The target is the starvation-inducible DNA-binding protein from Solirubrobacterales.

Target sequence: MSTLSTDHHPTLRHADREAIGVELQAVLAILTDLALTGKHAHWNVQGPSFRALHLQLDELVDAWREAADTVAERAVALGHAPDGRIATIADQTPLPVLEAGPQLDRELLVALTRILTEAIGAIRERMDRLEDVDTVTADLLHGVVATLEEQTWMIRAQTA

Starting binder sequence: DLTPAEIAAALRGFFFTGTPEDTARAERAYEQLGRLAGRPPEEIFLETWLEARRDGADDPDIFDRFLDRFLREFQ

Structure prediction before any mutation:
């Protein structure tokens, strides 16, 4: 007679925890890339909107670093060692790359809108896979996505 | 490079026992599997995990499916 399944147990299954860890690492890479990209833009922005964008980008970078820390700490809480090393981030991030050199403010706003849209899409795909696996992790990612969408709206509004 | 038996032992040890020695062997096995597959083994794990969840598989079955995919498809 086979043993009754432990699938009724409220704790996370081991395979589910491994999958959540893989998803969180991918999100960490996206958010870390955003923070580096934001600093690159902050240093290189030029044009009539320079002062506003220069200051806004530092606020965005701070928010993206905080989101990355939240994601990494969730991974630690589930028993994973998040990998924040630059070679790993560069290998894992799917985001488009900003051009090197000076960034004209109107072109930068368009490029940032595209990059943020790509980040949101990639995070949503991973979040959606976790919705019925671990509501705590999904709720955390909902907060990250909501923040990114608000930031994207505020960036896009400046292109009018 | 690791043999198929060494890969199976390394990954089974990592998933079910988790000693530091098991972790080091698993890292080598994982790296080799990534080279053989030509894509990140984590992505292949997620695909296997999603499929196994649809089938109602338990934890040992999910890990066995993952190992079998590499051992049969990339030998």
């Amino acid at each position: 007679m086979s043993t009754l399944s432990t699938d009724h147990h409220p704790t996370l299954r081991h395979a589910d925890r491994e999958a959540i860890g893989v998803e969180l690492q991918a999100v960490l890479a996206i958010l870390t890339d955003l923070a580096l990209t934001g600093k690159h833009a902050h240093w290189n922005v030029q044009g009539p909107s320079f002062r506003a964008l220069h200051l806004q980008l530092d606020e965005l970078v701070d928010a993206w670093r905080e989101a990355a820390d939240t994601v990494a700490e969730r991974a630690v809480a589930l028993g994973h060692a998040p990998d924040g090393r630059i070679a790993t981030i560069a290998d894992q991030t799917p985001l488009p790359v900003l051009e090197a050199g000076p960034q004209l403010d109107r072109e930068l706003l368009v490029a940032l809108t595209r990059i943020l849209t790509e980040a949101i899409g990639a995070i949503r795909e991973r979040m959606d896979r976790l919705e019925d696996v671990d509501t705590v992790t999904a709720d955390l990612l909902h907060g990250v996505v909501a923040t990114l969408e608000e930031q994207t709206w505020m960036i896009r509004a400046q292109t009018a | 490079d690791l043999t198929p038996a060494e890969i199976a032992a390394a990954l089974r040890g990592f998933f079910f026992t988790g000693t530091p020695e098991d972790t080091a062997r698993a890292e080598r096995a994982y790296e080799q599997l990534g080279r053989l597959a030509g894509r990140p083994p984590e992505e292949i794990f997620l695909e296997t995990w999603l499929e196994a969840r649809r089938d109602g598989a338990d934890d040992p079955d999910i890990f066995d499916r993952f190992l079998d995919r590499f051992l049969r498809e990339f030998q």

Every structure and outcome here is a computed prediction, and none rests on measured binding.

## Trial 1: positions 53 and 56

What does R53K+G56A do to the starting binder?

Prediction: The pair is computed to be unfavorable. Binder R53, in helix 3, forms salt bridges with target D16 and D132, while the loop residue G56 has no steady contact. The variant cannot be placed reliably on the target. Lysine's shorter reach or the loss of glycine's flexibility could be responsible, but the changes are not tested separately.

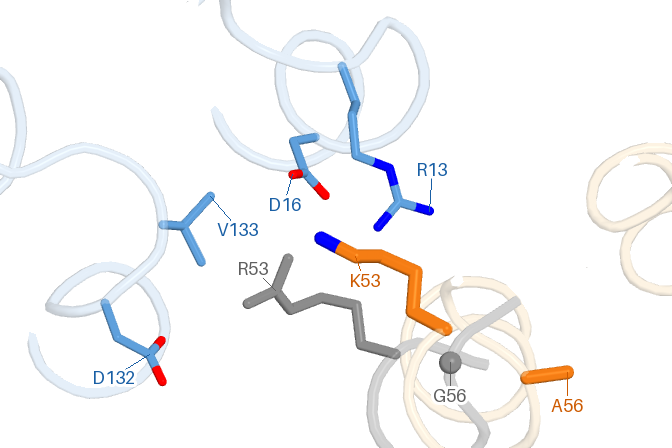
R53K+G56A overlaid on the earlier pose near target R13, D16, D132 and V133, with old side chains gray, new ones orange and target residues blue. Only one of the repeated predictions is pictured each time, with dashes for its possible hydrogen bonds; a bond that most other predictions lack is treated as absent in the text.

## Trial 2: position 45

How does the binder fare with F45R in helix 3?

Prediction: This change is computed to be unfavorable. F45 rests against target E18 and A19, and with arginine no dependable pose emerges. Although arginine could in principle pair with E18, the site seems to suit a flat, nonpolar ring better.

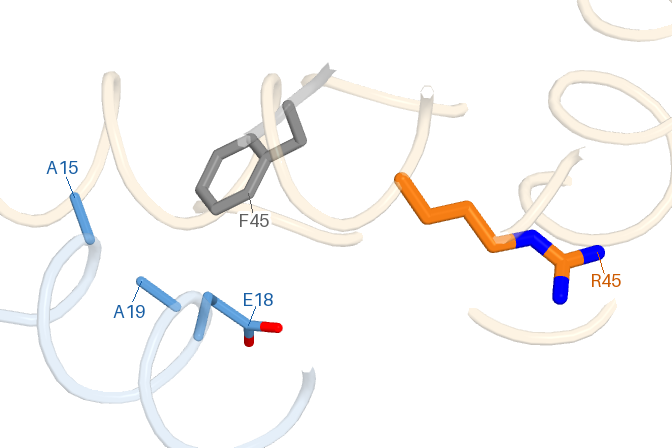
F45R overlaid on the earlier pose, beside target A15, E18 and A19.

## Trial 3: positions 45 and 50

What follows from F45W+L50M, both in helix 3?

Prediction: Together they are computed to be unfavorable, and the binder's placement becomes uncertain. In the starting design, F45 lies against target E18 and A19, and L50 against target R129. The larger tryptophan may crowd its site, or the flexible methionine may fit less well than leucine.

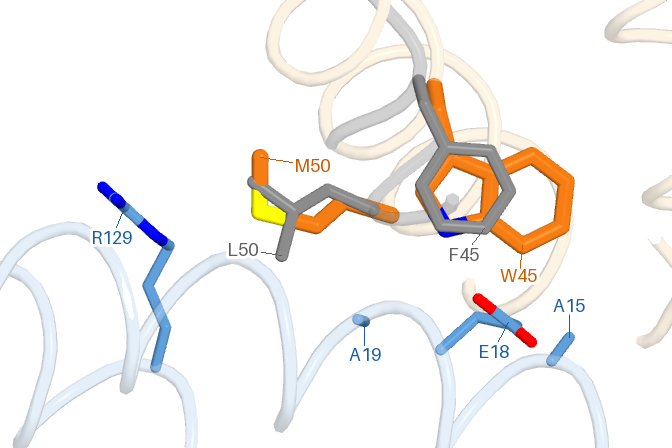
F45W+L50M overlaid on the earlier pose, with target A15, E18, A19 and R129.

## Trial 4: positions 42 and 59

What is the effect of E42Q+D59P?

Prediction: The combination is computed to be unfavorable. Binder E42, in helix 3, touches target V22. The loop residue D59 sits against target R13 and H14 and hydrogen-bonds to the backbone of H14 and A15. Proline cannot supply such side-chain bonds, which may explain the lack of a reliable pose, though E42Q could contribute.

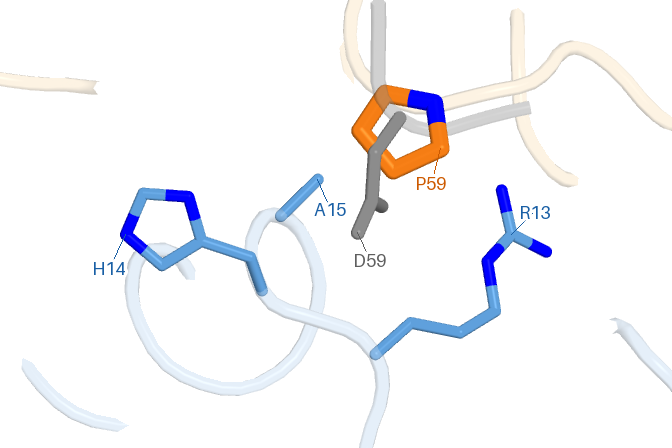
D59P overlaid on the earlier pose, near target R13, H14 and A15.

## Trial 5: positions 46 and 63

How does L46F+F63M turn out?

Prediction: It is computed to be unfavorable, with no trustworthy model of the complex. L46, in helix 3, nestles against target A19, V22 and E23, and F63, in helix 4, meets target H14 and A15. One site gains a bulky ring as the other loses one, and either could disturb the fit.

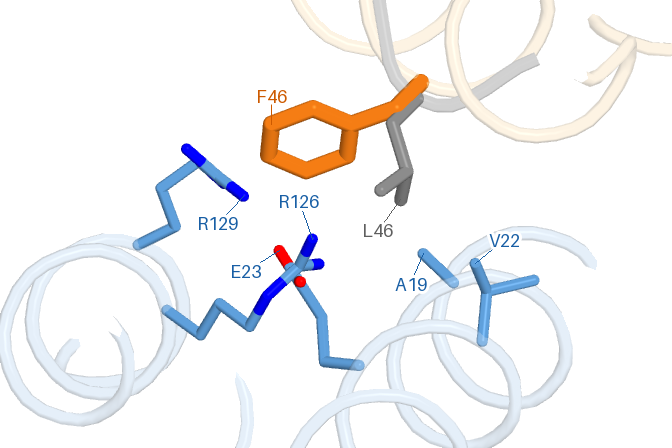
L46F overlaid on the earlier pose, with target A19, V22, E23, R126 and R129.

## Trial 6: position 59

What happens with D59N in the binder's loop?

Prediction: The change is computed to be unfavorable, and the pose is no longer well defined. Asparagine keeps the size of aspartate but drops its charge. In the starting pose, the hydrogen bonds to the backbone of target H14 and A15 probably depend on a negatively charged acceptor, which proline also lacks.

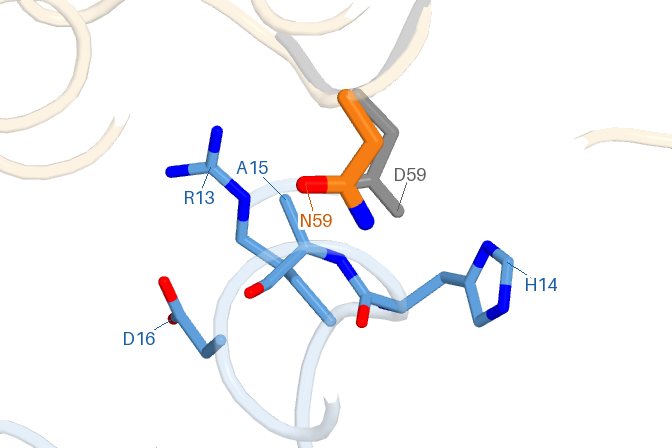
D59N overlaid on the earlier pose, beside target R13, H14, A15 and D16.

## Trial 7: positions 45 and 63

What comes of F45N+F63M?

Prediction: This pair is computed to be unfavorable. It removes the binder's rings from target E18 and A19 (F45) and from target H14 and A15 (F63), and no convincing pose remains. A small, polar asparagine plausibly covers its site poorly, but its effect cannot be separated from that of F63M.

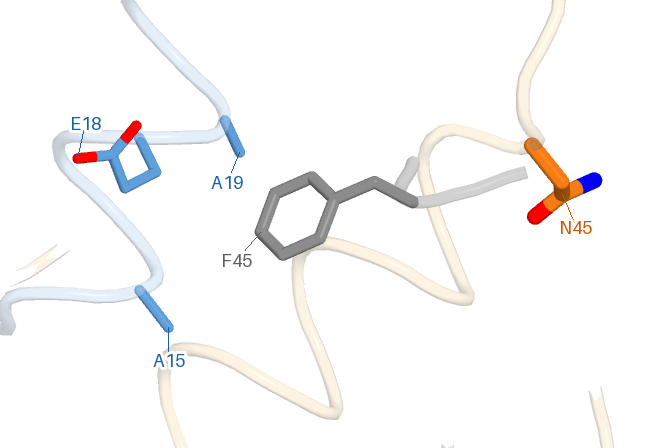
F45N overlaid on the earlier pose, near target A15, E18 and A19.

## Trial 8: position 62

How does I62K, in helix 4, compare with the starting design?

Prediction: It is computed to be strongly favorable and becomes the best design so far. I62 touches target A15, whereas K62 has no lasting target contact. The pose shifts, bringing binder F14 against target H14, binder F15 against target A15 and binder F45 against target V22. The benefit therefore looks indirect: replacing a nonpolar side chain with one that prefers water may let these rings settle onto the target.

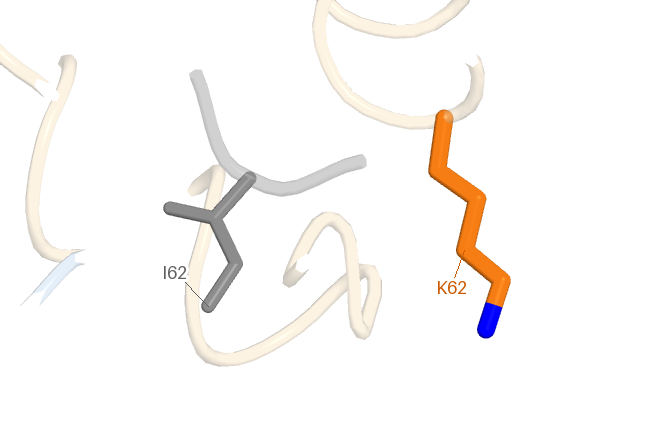
I62K with the old binder overlaid on the new pose, and no target residue near enough to draw.

## Trial 9: position 49

With K62 in place, what does W49V do?

Prediction: This change is computed to be strongly unfavorable. W49, in helix 3, spans target A15, D16, A19, R129 and V133 and hydrogen-bonds to D16. Valine reaches only A15 and A19. Binder R53 also trades its salt bridge with target D132 for a hydrogen bond to that residue's backbone. Tryptophan's broad ring and its NH donor appear to tie together separate stretches of the target, which a small valine cannot do.

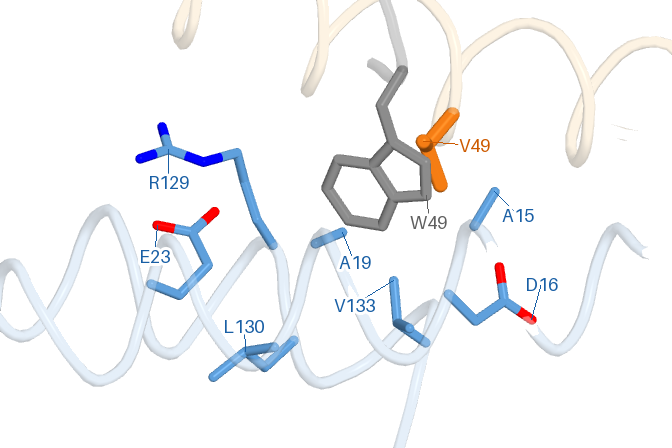
W49V among target A15, D16, A19, E23, R129, L130 and V133.

## Trial 10: position 72

What results from the charge reversal R72E in helix 4?

Prediction: It is computed to be roughly neutral and is not kept. Neither arginine nor glutamate holds a contact with the target here, which probably explains why the charge matters so little.

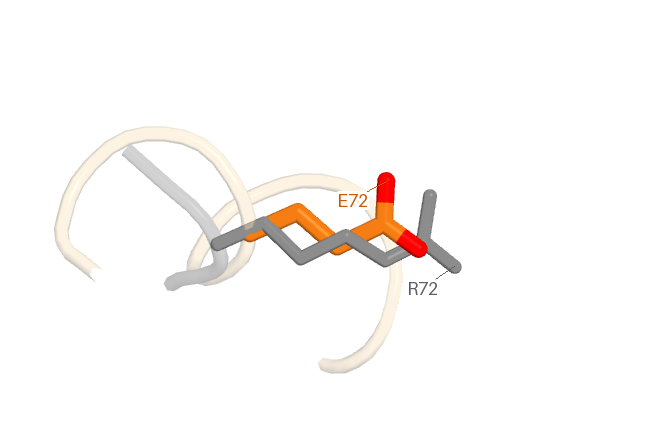
R72E, with no target residue close enough to show.

## Trial 11: position 52

What does A52S do in helix 3?

Prediction: The change is computed to be favorable, giving a new best design so far. A52 has no steady target contact, but the serine hydrogen-bonds to target R13. The pose shifts, and binder F15 now lies against R13 and forms backbone-to-backbone hydrogen bonds with target H14 and A15, while binder L46 leaves target A19. The small hydroxyl may help secure the target's R13 loop beside the binder's first helix.

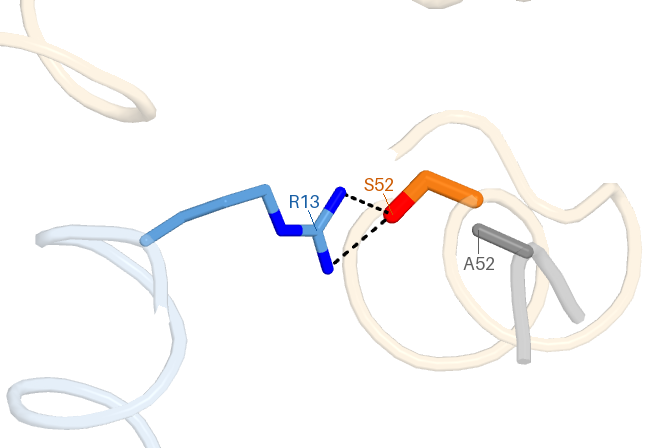
A52S next to target R13.

## Trial 12: position 53

How does the design carrying S52 and K62 respond to R53F?

Prediction: The swap is computed to be about neutral and is not carried forward. The salt bridges with target D16 and D132 give way to a ring lying against target D132 and V133. Binder L46 regains target A19, and W49 adds a backbone hydrogen bond to target R13, but W49 loses target R129 and F45 loses target V22. The gains seem to offset the losses, so the salt bridges are not indispensable.

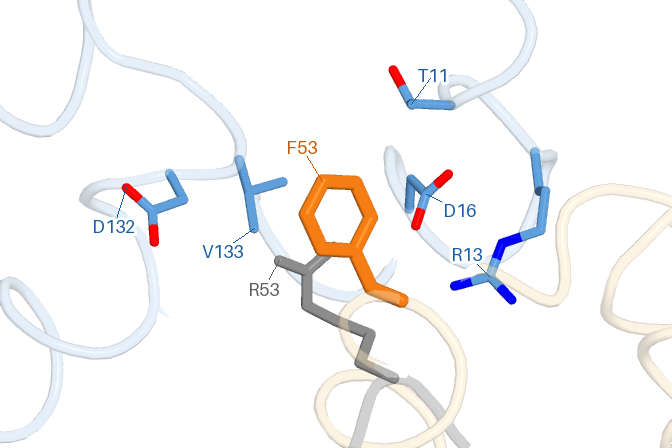
R53F with target T11, R13, D16, D132 and V133.

## Trial 13: positions 14 and 53

What is the outcome of F14Y+R53L?

Prediction: The pair is computed to be unfavorable. Binder F14, in helix 1, touches target H14, A15 and E18, and tyrosine loses E18. L53 gives up the salt bridges and meets only target V133. Binder F45 also slips off target E18 and V22, and L46 off V22. Leucine may cover too little to compensate as phenylalanine seems to, but the tyrosine hydroxyl could equally be at fault.

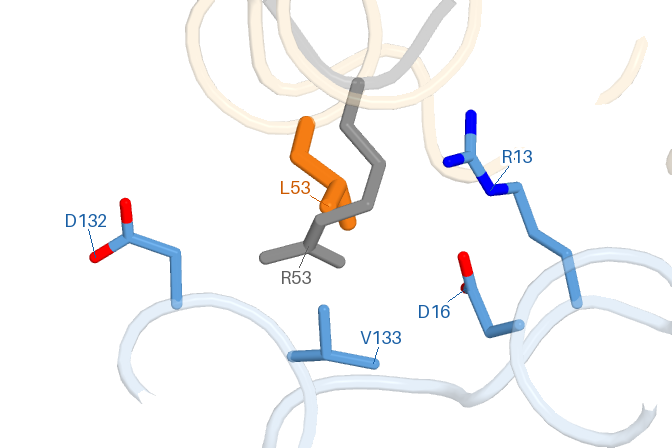
R53L near target R13, D16, D132 and V133.

## Trial 14: positions 42 and 63

What does E42I+F63M bring?

Prediction: Together they are computed to be favorable, and this becomes the best design so far. Binder E42 only grazes target V22 and Q92, whereas I42 packs against V22. Position 63 just brushes target R13, as either phenylalanine or methionine. A nonpolar isoleucine meeting a valine is the likelier source of the gain, though neither change is isolated.

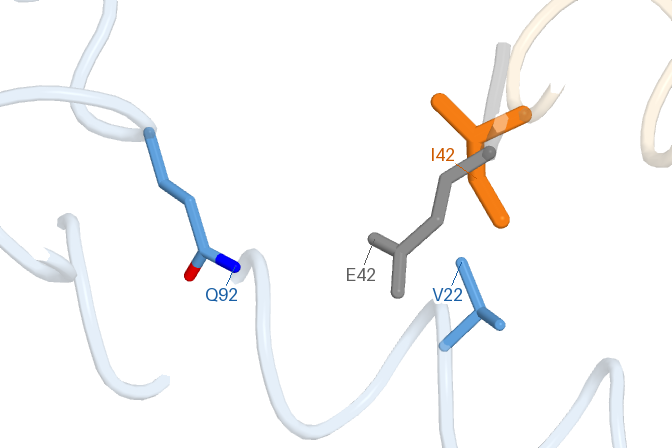
E42I beside target V22 and Q92.

## Trial 15: positions 15 and 53

How does F15I+R53M compare with the best design so far?

Prediction: It is computed to be strongly unfavorable, and no reliable pose is found. Binder F15, in helix 1, lies against target R13 and A15 and pairs its backbone with target H14 and A15. R53 forms its salt bridges and touches target V133, despite the like charge of target R13 nearby. Since R53F is tolerated, a branched isoleucine upsetting the backbone pairing is a reasonable suspect, but methionine may also be a poor substitute at 53.

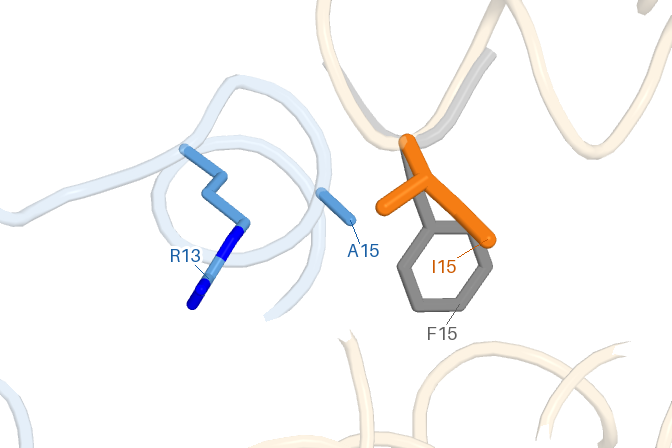
F15I with target R13 and A15.

## Trial 16: position 16

What happens with F16K in helix 1?

Prediction: This change is computed to be strongly unfavorable. Binder F16 rests against target R13, and lysine keeps no steady contact. Its neighbors suffer too: binder F14 loses target E18, and binder F15 loses target R13 and its backbone bond with target H14. An aromatic ring suits an arginine partner, whereas a positive lysine may be repelled and loosen the whole segment.

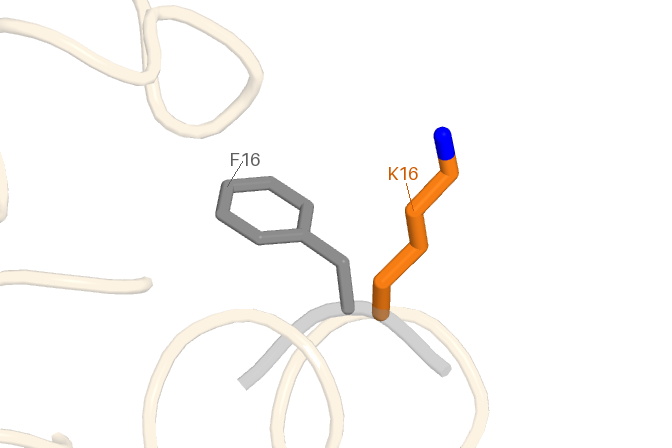
F16K with the old binder overlaid on the new pose, and no target residue within drawing range.

## Trial 17: position 45

What is the effect of F45T?

Prediction: It is computed to be strongly unfavorable, leaving the binder without a dependable pose. F45 now covers target A15, E18, A19 and V22, a patch that threonine is probably too small and polar to fill. Every tested design that replaces this phenylalanine fares worse, which suggests a need for both its shape and its nonpolar face.

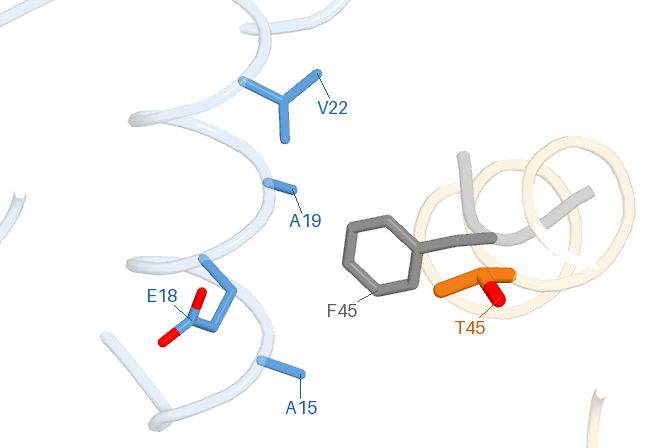
F45T near target A15, E18, A19 and V22.

## What the predictions favor

The best design overall carries E42I+A52S+I62K+F63M. It is computed to be far more favorable than the start, with a confidently modelled interface.

Final binder sequence: DLTPAEIAAALRGFFFTGTPEDTARAERAYEQLGRLAGRPPIEIFLETWLESRRDGADDPDKMDRFLDRFLREFQ

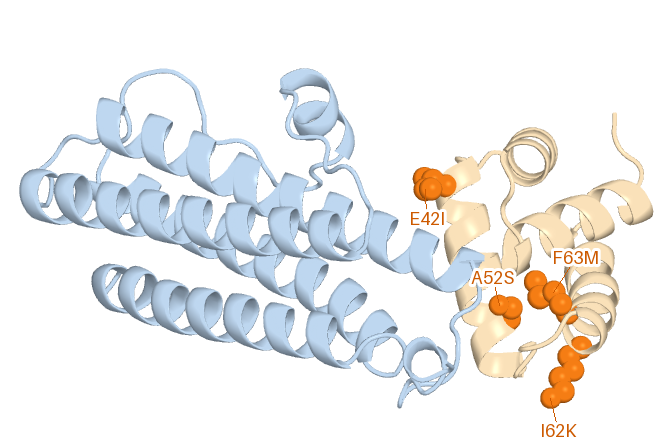
The whole final complex, with the target pale blue, the binder pale orange and the side chains that differ from the start as orange spheres.

The predictions favor nonpolar side chains along the target's helical stretch from A15 to V22. Binder F45 and W49 are central, with W49 also bonding to target D16 and reaching R129 and V133. Binder I42 and L46 cover target V22, and L50 meets target R129, although changes at these positions are tested only in pairs.

Around target R13, H14 and A15, they favor the rings of binder F14, F15 and F16, backbone pairing through F15, and hydrogen bonds to R13 from S52 and the backbone of A57. At binder position 53, arginine suits target D16 and D132, and phenylalanine does about as well. Lysine is preferred to isoleucine at 62, apparently through its effect on the pose, while the charge at 72 matters little.

The changes to avoid are shrinking W49, replacing F45 and putting lysine at binder position 16. Removing the charge of binder D59 is also disfavored in the starting pose, though that residue is not among the final design's contacts.